# Refining a Minibinder Against 5-Formyltetrahydrofolate Cyclo-Ligase

The target is 5-formyltetrahydrofolate cyclo-ligase from Dielma fastidiosa.

Target sequence: MRNSLSSAFVSSASAWIVEKTKPLLAEVNALGIYVGVGNEVATIDLITWCLSEGKAVYCPRVHGNTMDFYPISCLNDLKRGTYGLLEPIGNQPCQPSVMACMVMPLVGFNEACQRIGQGKGYYDKYLKQCSCMKLGLAYECQKAEFTNEAHDIDVDMIITEQHIYPRVK

Starting binder: QKKYNLSKALKDFAKILIELQEKAKKNGGYDVELLRLKKVEKGGKRYFEFKVRHIYSKDPNAKKVKKGENTRKEEITLYNEIS

A model of the two together, with the target as the first chain:
Amino acid sequence: MRNSLSSAFVSSASAWIVEKTKPLLAEVNALGIYVGVGNEVATIDLITWCLSEGKAVYCPRVHGNTMDFYPISCLNDLKRGTYGLLEPIGNQPCQPSVMACMVMPLVGFNEACQRIGQGKGYYDKYLKQCSCMKLGLAYECQKAEFTNEAHDIDVDMIITEQHIYPRVK
Amino acid sequence: QKKYNLSKALKDFAKILIELQEKAKKNGGYDVELLRLKKVEKGGKRYFEFKVRHIYSKDPNAKKVKKGENTRKEEITLYNEIS
Repeated sequence: MRNSLSSAFVSSASAWIVEKTKPLLAEVNALGIYVGVGNEVATIDLITWCLSEGKAVYCPRVHGNTMDFYPISCLNDLKRGTYGLLEPIGNQPCQPSVMACMVMPLVGFNEACQRIGQGKGYYDKYLKQCSCMKLGLAYECQKAEFTNEAHDIDVDMIITEQHIYPRVK
Repeated sequence: QKKYNLSKALKDFAKILIELQEKAKKNGGYDVELLRLKKVEKGGKRYFEFKVRHIYSKDPNAKKVKKGENTRKEEITLYNEIS
């Protein structure tokens, strides 16, 4: 679904999503946040804003079967990796407990705040170590009907260019 | 810790937020904006404050707010006590 989106739509929708997300981060002093690639909701502006607000910002890097989050102080702490992803260059991952919020991507979502990821379960595994606020960023067209397993990790809110979907239960 | 309380507060407000969004859809094709989520202290107790702006069409028969349309805006503030 995302692959058919125009660059103009991605740019404008991402800007709206960023503005909708900022109020949710007002009390957040440390967060994990993905770096948008391709037609994912673009996060560079949100990352820049978080840094300008003095928040501790941590970005993900994948290591085979695992994923860790690493601090950045500026956008130049992100370098393009093997799969074309911008990744943090640091060597010391943060402890998962330091983050108050996780801003994460998804392939699909439903109104129950269940999500479909890339199938490797990186966020599901990582978030078992966290009790943070979980925010999913998506375009409205990624809304789908499906049911996840009971032990899958749901998010607390999904933010699209059109709506905010809070989790019930 | 702040992160524990915030996640719980979002869960507690989820039902109220859904109700506001449904009311908004029924009352003239409008939108709902989240303006603020923060911790506040009142009377020695701590709360999460949610501030929401409802945006309505000025046409009471409209089913949707149209781009460039004059709108009516109302702000609602909700509080959830941090126990």

Structures and binding effects alike were computed from models; none has been measured in an experiment.

## V32→I/K39→R

The first candidate changed two residues on the binder's first strand. V32 had no steady contact with the target, while K39 made a hydrogen bond to the target's E27 through its backbone.

Predicted binding strength for the V32→I/K39→R variant was far higher than for the starting design, so both substitutions were carried forward. I32 now rested against the target's I164, and R39 packed along E27 and formed a salt bridge with it. Elsewhere, L37 gained a backbone-to-backbone hydrogen bond with P23, and F50 reached L24. A likely reason is that arginine's positive charge suited acidic E27, though the two substitutions' shares can't be separated.

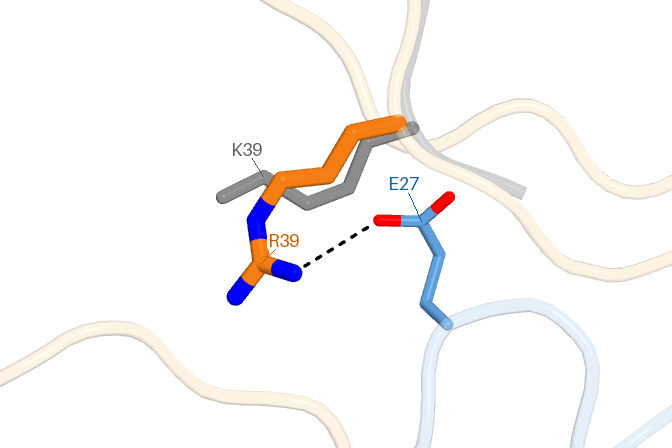
Close-up of K39→R beside the target's E27, with the old side chain in gray, the new one in orange and the target's residues in blue. These views use one predicted model apiece and draw its polar contacts as dashes; the text follows the consensus of the predictions, so the two can differ.

## A14→Q/D31→P/K67→P

A14, on the binder's first helix, packed against the target's V168. D31, on strand 1, packed on H163, hydrogen-bonded to it, and reached the backbone of I164 with its side chain. K67, in a loop, had no steady contact.

Against the target, A14→Q/D31→P/K67→P made for a far worse binder by prediction, and the running best stayed in place. The model could not place this variant reliably, so there were no new contacts to read. Proline has no acidic side chain to replace D31's hydrogen bonds, which may have contributed.

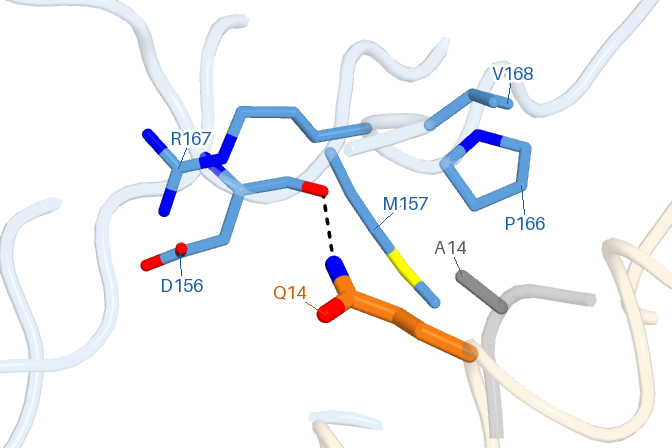
Close-up of A14→Q near the target's D156, M157, P166, R167 and V168.

## N5→Y/L34→V/L35→M

N5, in the binder's opening loop, used its side chain to hydrogen-bond to the backbone of the target's S131. On strand 1, L34 packed against P23, L24 and I164, while its neighbor L35 only grazed P23.

The N5→Y/L34→V/L35→M variant was one to drop: it was predicted to bind the target far less well than the running best. Its placement was too uncertain to show what the new side chains did. Valine is smaller than leucine, so it may have filled the greasy patch around L24 less completely, but three changes came together.

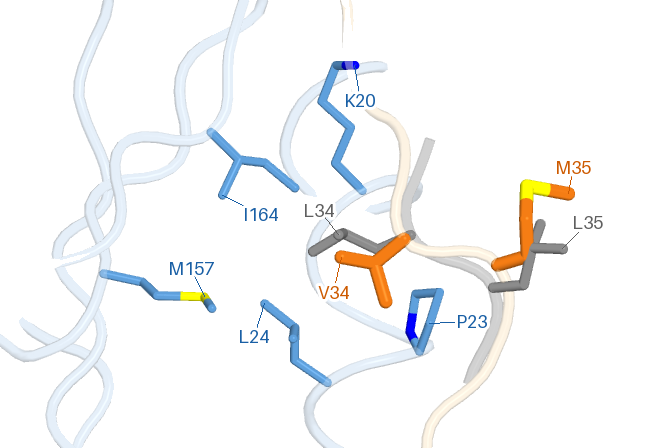
Close-up of L34→V and L35→M near the target's K20, P23, L24, M157 and I164.

## K11→F/D31→N

K11, on helix 1, sat close to the target's R167, another positive charge. D31 still had its contacts with H163 and the backbone of I164.

Predicted binding strength for the K11→F/D31→N variant was far lower than for the running best, which was kept. F11 did gain contacts, packing against R167, V168 and K169. N31, however, merely brushed Q162, and the binder's Q21 lost its packing on H163. The likelier weakness was at position 31, where asparagine is similar in size to aspartate but lacks its negative charge.

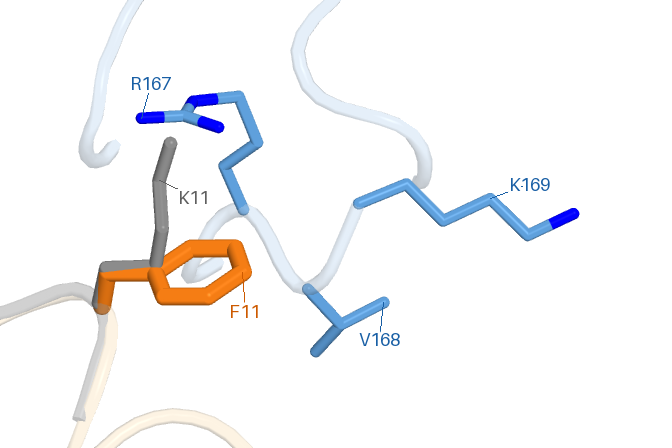
Close-up of K11→F near the target's R167, V168 and K169.

## Q21→E/I32→Q

Q21, on helix 1, packed on the target's H163 and used its side chain to hydrogen-bond to the backbone of I164. I32, gained in the first candidate, packed against I164 as well.

Against the target, Q21→E/I32→Q made for a far worse binder in the model's estimate, and neither substitution was kept. E21 still packed on H163 and now hydrogen-bonded to it, but the link to I164's backbone was gone. Q32 had only slight contact with K20 and I164. A polar glutamine probably suits the greasy side of I164 less well than isoleucine does.

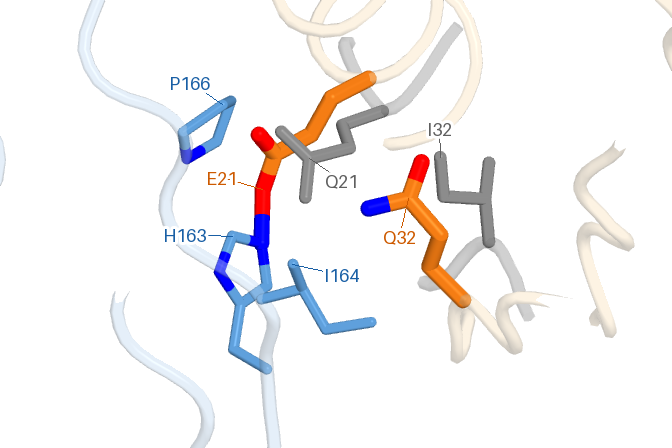
Close-up of Q21→E and I32→Q near the target's H163, I164 and P166.

## L6→I/R39→K

L6, in the opening loop, packed against the target's M133. R39 held its salt bridge with E27.

The L6→I/R39→K variant was another to drop, with predicted binding far weaker than the running best's. No trustworthy placement emerged, so the contacts leave the result unexplained. Both swaps were mild: one greasy residue for another, and one positive charge for another. Matching the broad type of side chain was evidently not enough for this pair.

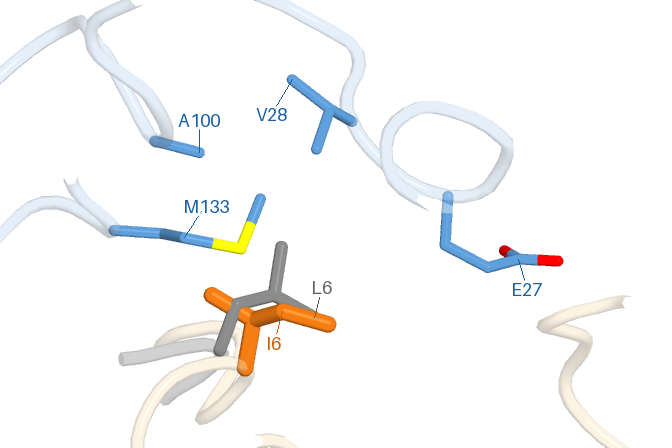
Close-up of L6→I near the target's E27, V28, A100 and M133.

## S7→A/L34→D/K38→E

S7, in the opening loop, hydrogen-bonded to the target's D156. L34 packed against P23, L24 and I164, and K38, also on strand 1, lay against E27.

Predicted binding strength for the S7→A/L34→D/K38→E variant was far lower than for the running best, which remained unchanged. Again the model gave no dependable view of the new contacts. Charge offers a plausible reason: D34 would put an acid into a greasy patch, and E38 would bring a negative charge toward the equally negative E27.

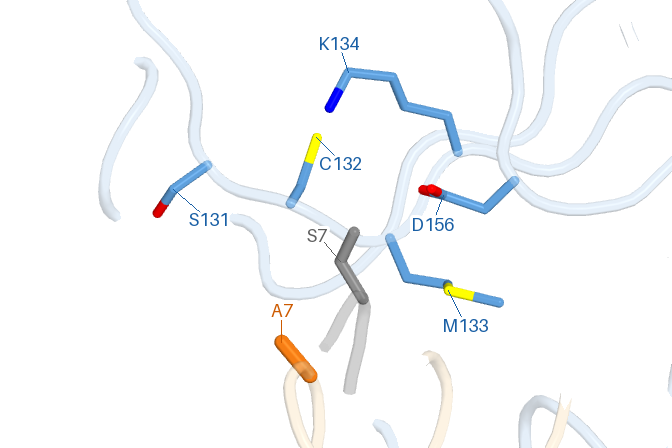
Close-up of S7→A near the target's S131, C132, M133, K134 and D156.

## A14→Q/F48→R/N61→K

A14→Q returned here with different partners. A14 packed against the target's V168, while F48, on strand 2, and N61, in a loop, had no steady contact.

Against the target, A14→Q/F48→R/N61→K made for a better binder by prediction, and all three substitutions joined the running best. Q14's side chain hydrogen-bonded to the backbones of D156 and R167. R48 packed on E27 and formed a second salt bridge there, alongside R39's. K61 still touched nothing steadily.

The binder also shifted. L6 gained C132, A9 gained E27 and L10 gained L24, while N5 and S7 lost their hydrogen bonds to S131's backbone and to D156, and K11 moved away from R167. The added positive charge near E27 probably helped, but the shift and the grouped changes prevent a firm assignment.

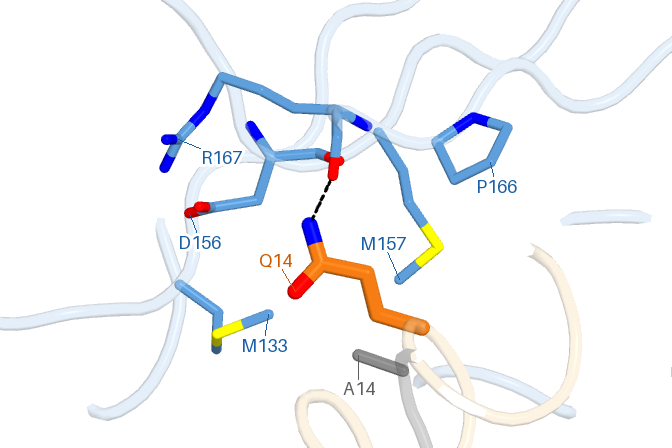
Close-up of A14→Q near the target's M133, D156, M157, P166 and R167, with the old binder laid onto the new pose.

## Y30→F/D31→I/L37→V

All three positions lie on strand 1. Y30 packed on the target's H163. In the shifted pose, D31 formed a salt bridge with K20 and a hydrogen bond to H163, and L37 packed on A26.

The Y30→F/D31→I/L37→V variant did not earn a place, as its predicted binding was far weaker than the running best's. F30 and I31 made only slight contact around H163, V37 had a weak hold near A26, and Q21 lost a hydrogen bond to H163. Isoleucine has no charge to pair with K20, a likely part of the loss.

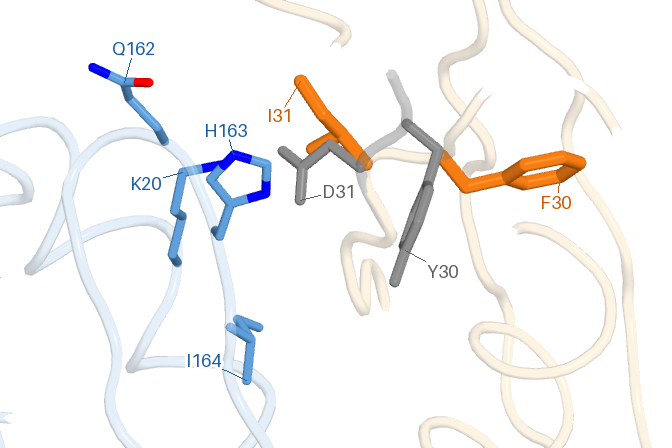
Close-up of Y30→F and D31→I near the target's K20, Q162, H163 and I164.

## L17→V/D31→P/R39→K

L17, on helix 1, packed against the target's I164 and P166. D31 paired with K20 and hydrogen-bonded to H163, and R39 paired with E27.

Predicted binding strength for the L17→V/D31→P/R39→K variant was far lower than for the running best, which was retained. The modeled position was too unsure to reveal any replacement contacts. Proline, being uncharged, could not restore the pairing with K20, though the other two substitutions may have mattered as well.

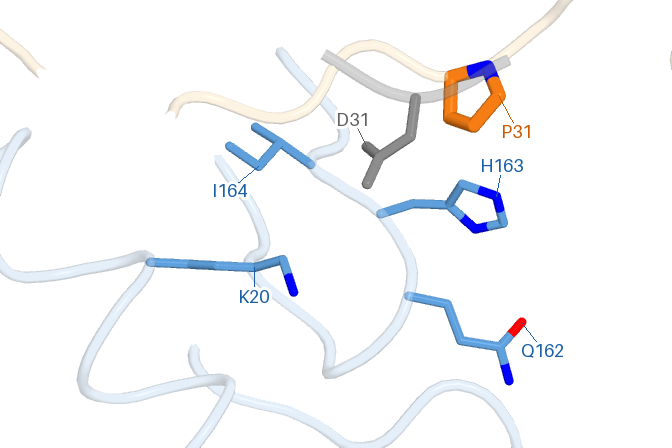
Close-up of D31→P near the target's K20, Q162, H163 and I164.

## L6→K/G29→P/K64→E

L6 now packed against the target's C132 and M133. G29, in a loop, had no steady contact, and K64, in another loop, sat near K143, a residue of the same charge.

Against the target, L6→K/G29→P/K64→E made for a better binder by prediction, and all three substitutions were carried forward. K6 kept the contacts with C132 and M133 and added S131. P29 still touched nothing steadily, E64 barely met Q162, and S7 gained a backbone-to-backbone hydrogen bond with A100. Removing a positive charge from beside K143 may have helped, but no single substitution can claim the gain.

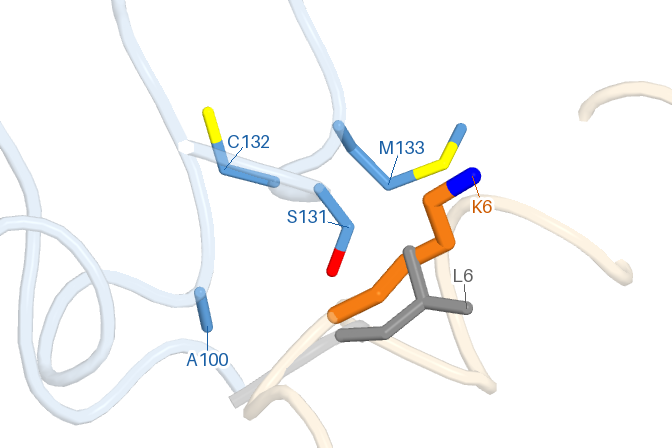
Close-up of L6→K near the target's A100, S131, C132 and M133.

## L10→V/R39→L

L10, on helix 1, packed against four target residues: L24, C101, M133 and M157. R39 packed on E27 and held its salt bridge.

The L10→V/R39→L variant was set aside, predicted to bind far less well than the running best. Its placement was not reliable enough to compare contacts. Leucine at 39 cannot form a salt bridge with E27, a probable cost, although the smaller valine at 10 could also have played a part.

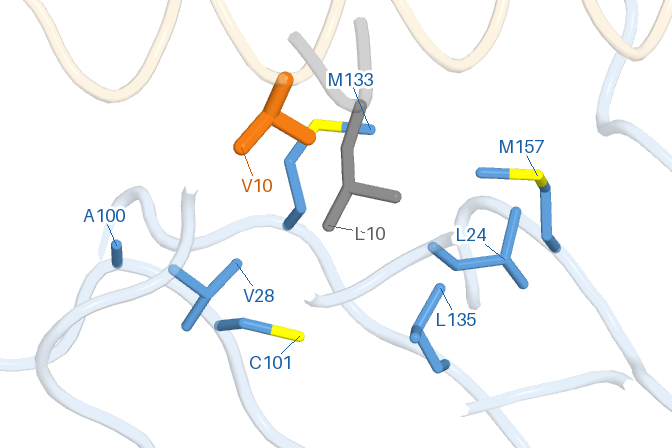
Close-up of L10→V near the target's L24, V28, A100, C101, M133, L135 and M157, with the variant laid onto the earlier design's pose.

## N5→M/L17→M/L35→W

In the running best, N5's side chain hydrogen-bonded to the backbones of the target's S97 and V98 and packed on A100. L17 lay against I164 and P166, and L35 just grazed P23.

Predicted binding strength for the N5→M/L17→M/L35→W variant was far lower than for the running best, so nothing changed. M17 kept both of L17's contacts, and W35 still only grazed P23 despite its size. M5 made slight contact with M99, A100 and S131. Methionine's greasy side chain could not replace asparagine's hydrogen bonds, the clearest loss among the three.

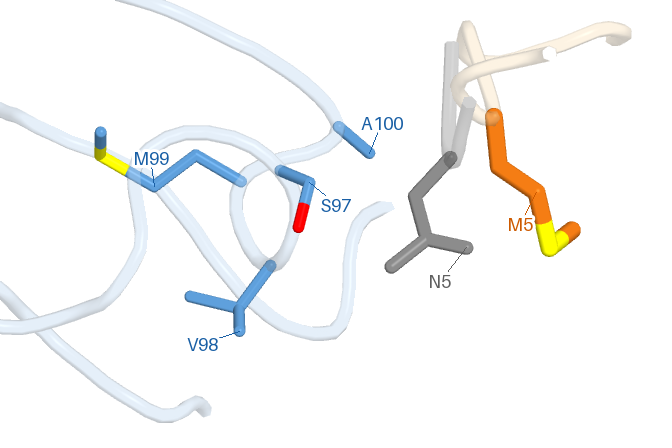
Close-up of N5→M near the target's S97, V98, M99 and A100.

## D31→T/L34→I/R39→K

On strand 1, D31 paired with the target's K20, L34 packed on P23 and L24, and R39 paired with E27.

Against the target, D31→T/L34→I/R39→K made for a far worse binder by the model's estimate, and the running best stood. T31 hydrogen-bonded to the backbone of Q162, and I34 kept P23 and L24 while adding I164. K39 still packed on E27, but without a salt bridge. N5 lost its bond to V98's backbone, E33 its salt bridge with K20, and L37 its packing on A26. The loss of several charge pairs probably outweighed the gains.

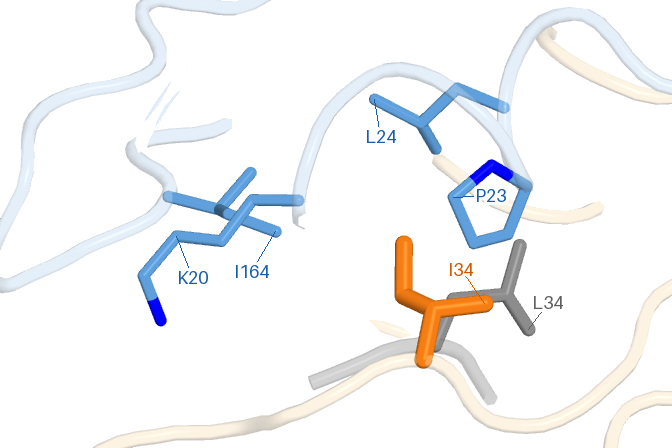
Close-up of L34→I near the target's K20, P23, L24 and I164.

## K11→I/L34→F/R48→K

K11 now packed against the target's M133, L34 against P23 and L24, and R48 paired with E27.

The K11→I/L34→F/R48→K variant was not kept: the model predicted far weaker binding than for the running best. With no dependable placement, the contacts cannot explain why. Phenylalanine is greasy like leucine but bulkier, so a poor fit at 34 is possible. Lysine at 48 kept the positive charge, so charge alone does not account for the result.

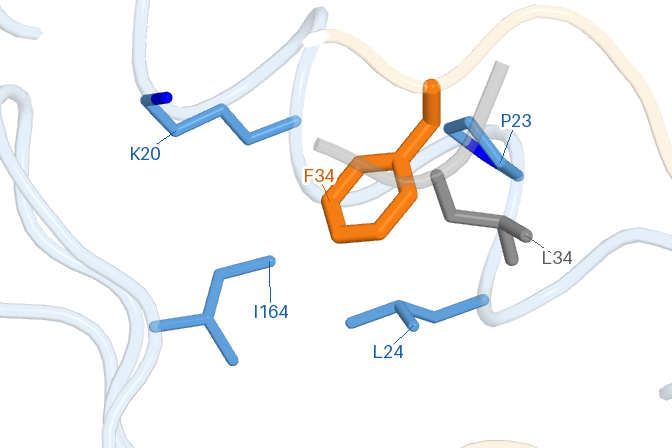
Close-up of L34→F near the target's K20, P23, L24 and I164.

## L10→F/L17→Q/E33→Y

L10 packed against the target's L24, C101, M133 and M157, and L17 against I164 and P166. E33, on strand 1, formed a salt bridge with K20.

Predicted binding strength for the L10→F/L17→Q/E33→Y variant was far lower than for the running best, which again stayed as it was. The new contacts could not be read with confidence. Tyrosine lacks the negative charge that E33 offered K20, one likely cost among three simultaneous changes.

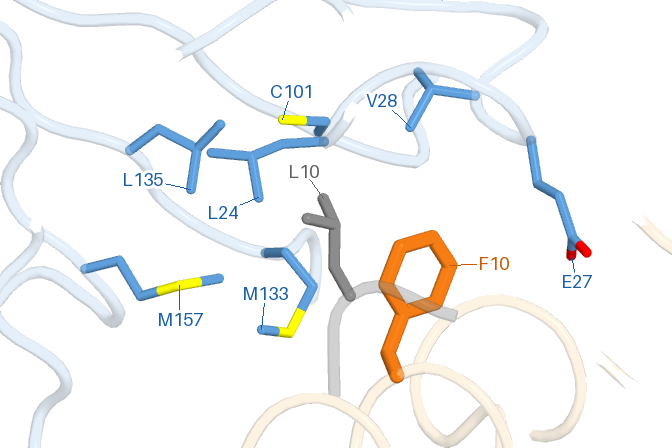
Close-up of L10→F near the target's L24, E27, V28, C101, M133, L135 and M157, with the variant laid onto the earlier design's pose.

## The best design

The overall best was the L6→K/G29→P/K64→E candidate, which also carried V32→I, K39→R, A14→Q, F48→R and N61→K. It was predicted to bind far better than the starting design.

Final binder: QKKYNKSKALKDFQKILIELQEKAKKNGPYDIELLRLKRVEKGGKRYREFKVRHIYSKDPKAKEVKKGENTRKEEITLYNEIS

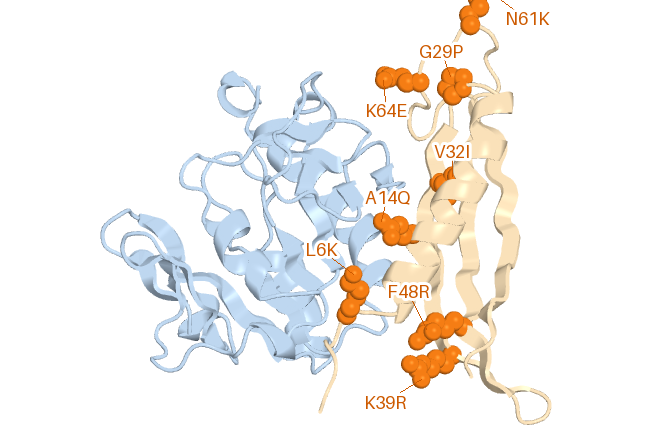
The whole final complex, with the target in pale blue, the binder in pale orange and the side chains that differ from the start as orange spheres.

## What this target wants from a binder

The predictions favor positive charge around the target's E27, supplied by arginine at binder positions 39 and 48. Lysine or leucine at 39, and lysine at 48, appeared only in candidates that fared far worse. Opposite K20, they favor acids at 31 and 33; every replacement tried there belonged to a losing group.

Leucines at 10, 17 and 34 cover the greasy surface formed by residues such as L24, M157, I164 and P166. Changing their size or making them polar never accompanied a gain, even where contacts survived. Isoleucine at 32 fits the same pattern.

Polar side chains also have a place where they can reach the target's backbone: asparagine at 5, and glutamine at 14 and 21. Position 6 is less simple, since lysine came with a gain and isoleucine with a loss.

The predictions advise against uncharged residues at 31, acids near E27 and polar groups against the greasy patch. Every candidate combined at least two substitutions, so these are patterns to test one change at a time, not proven effects of single residues.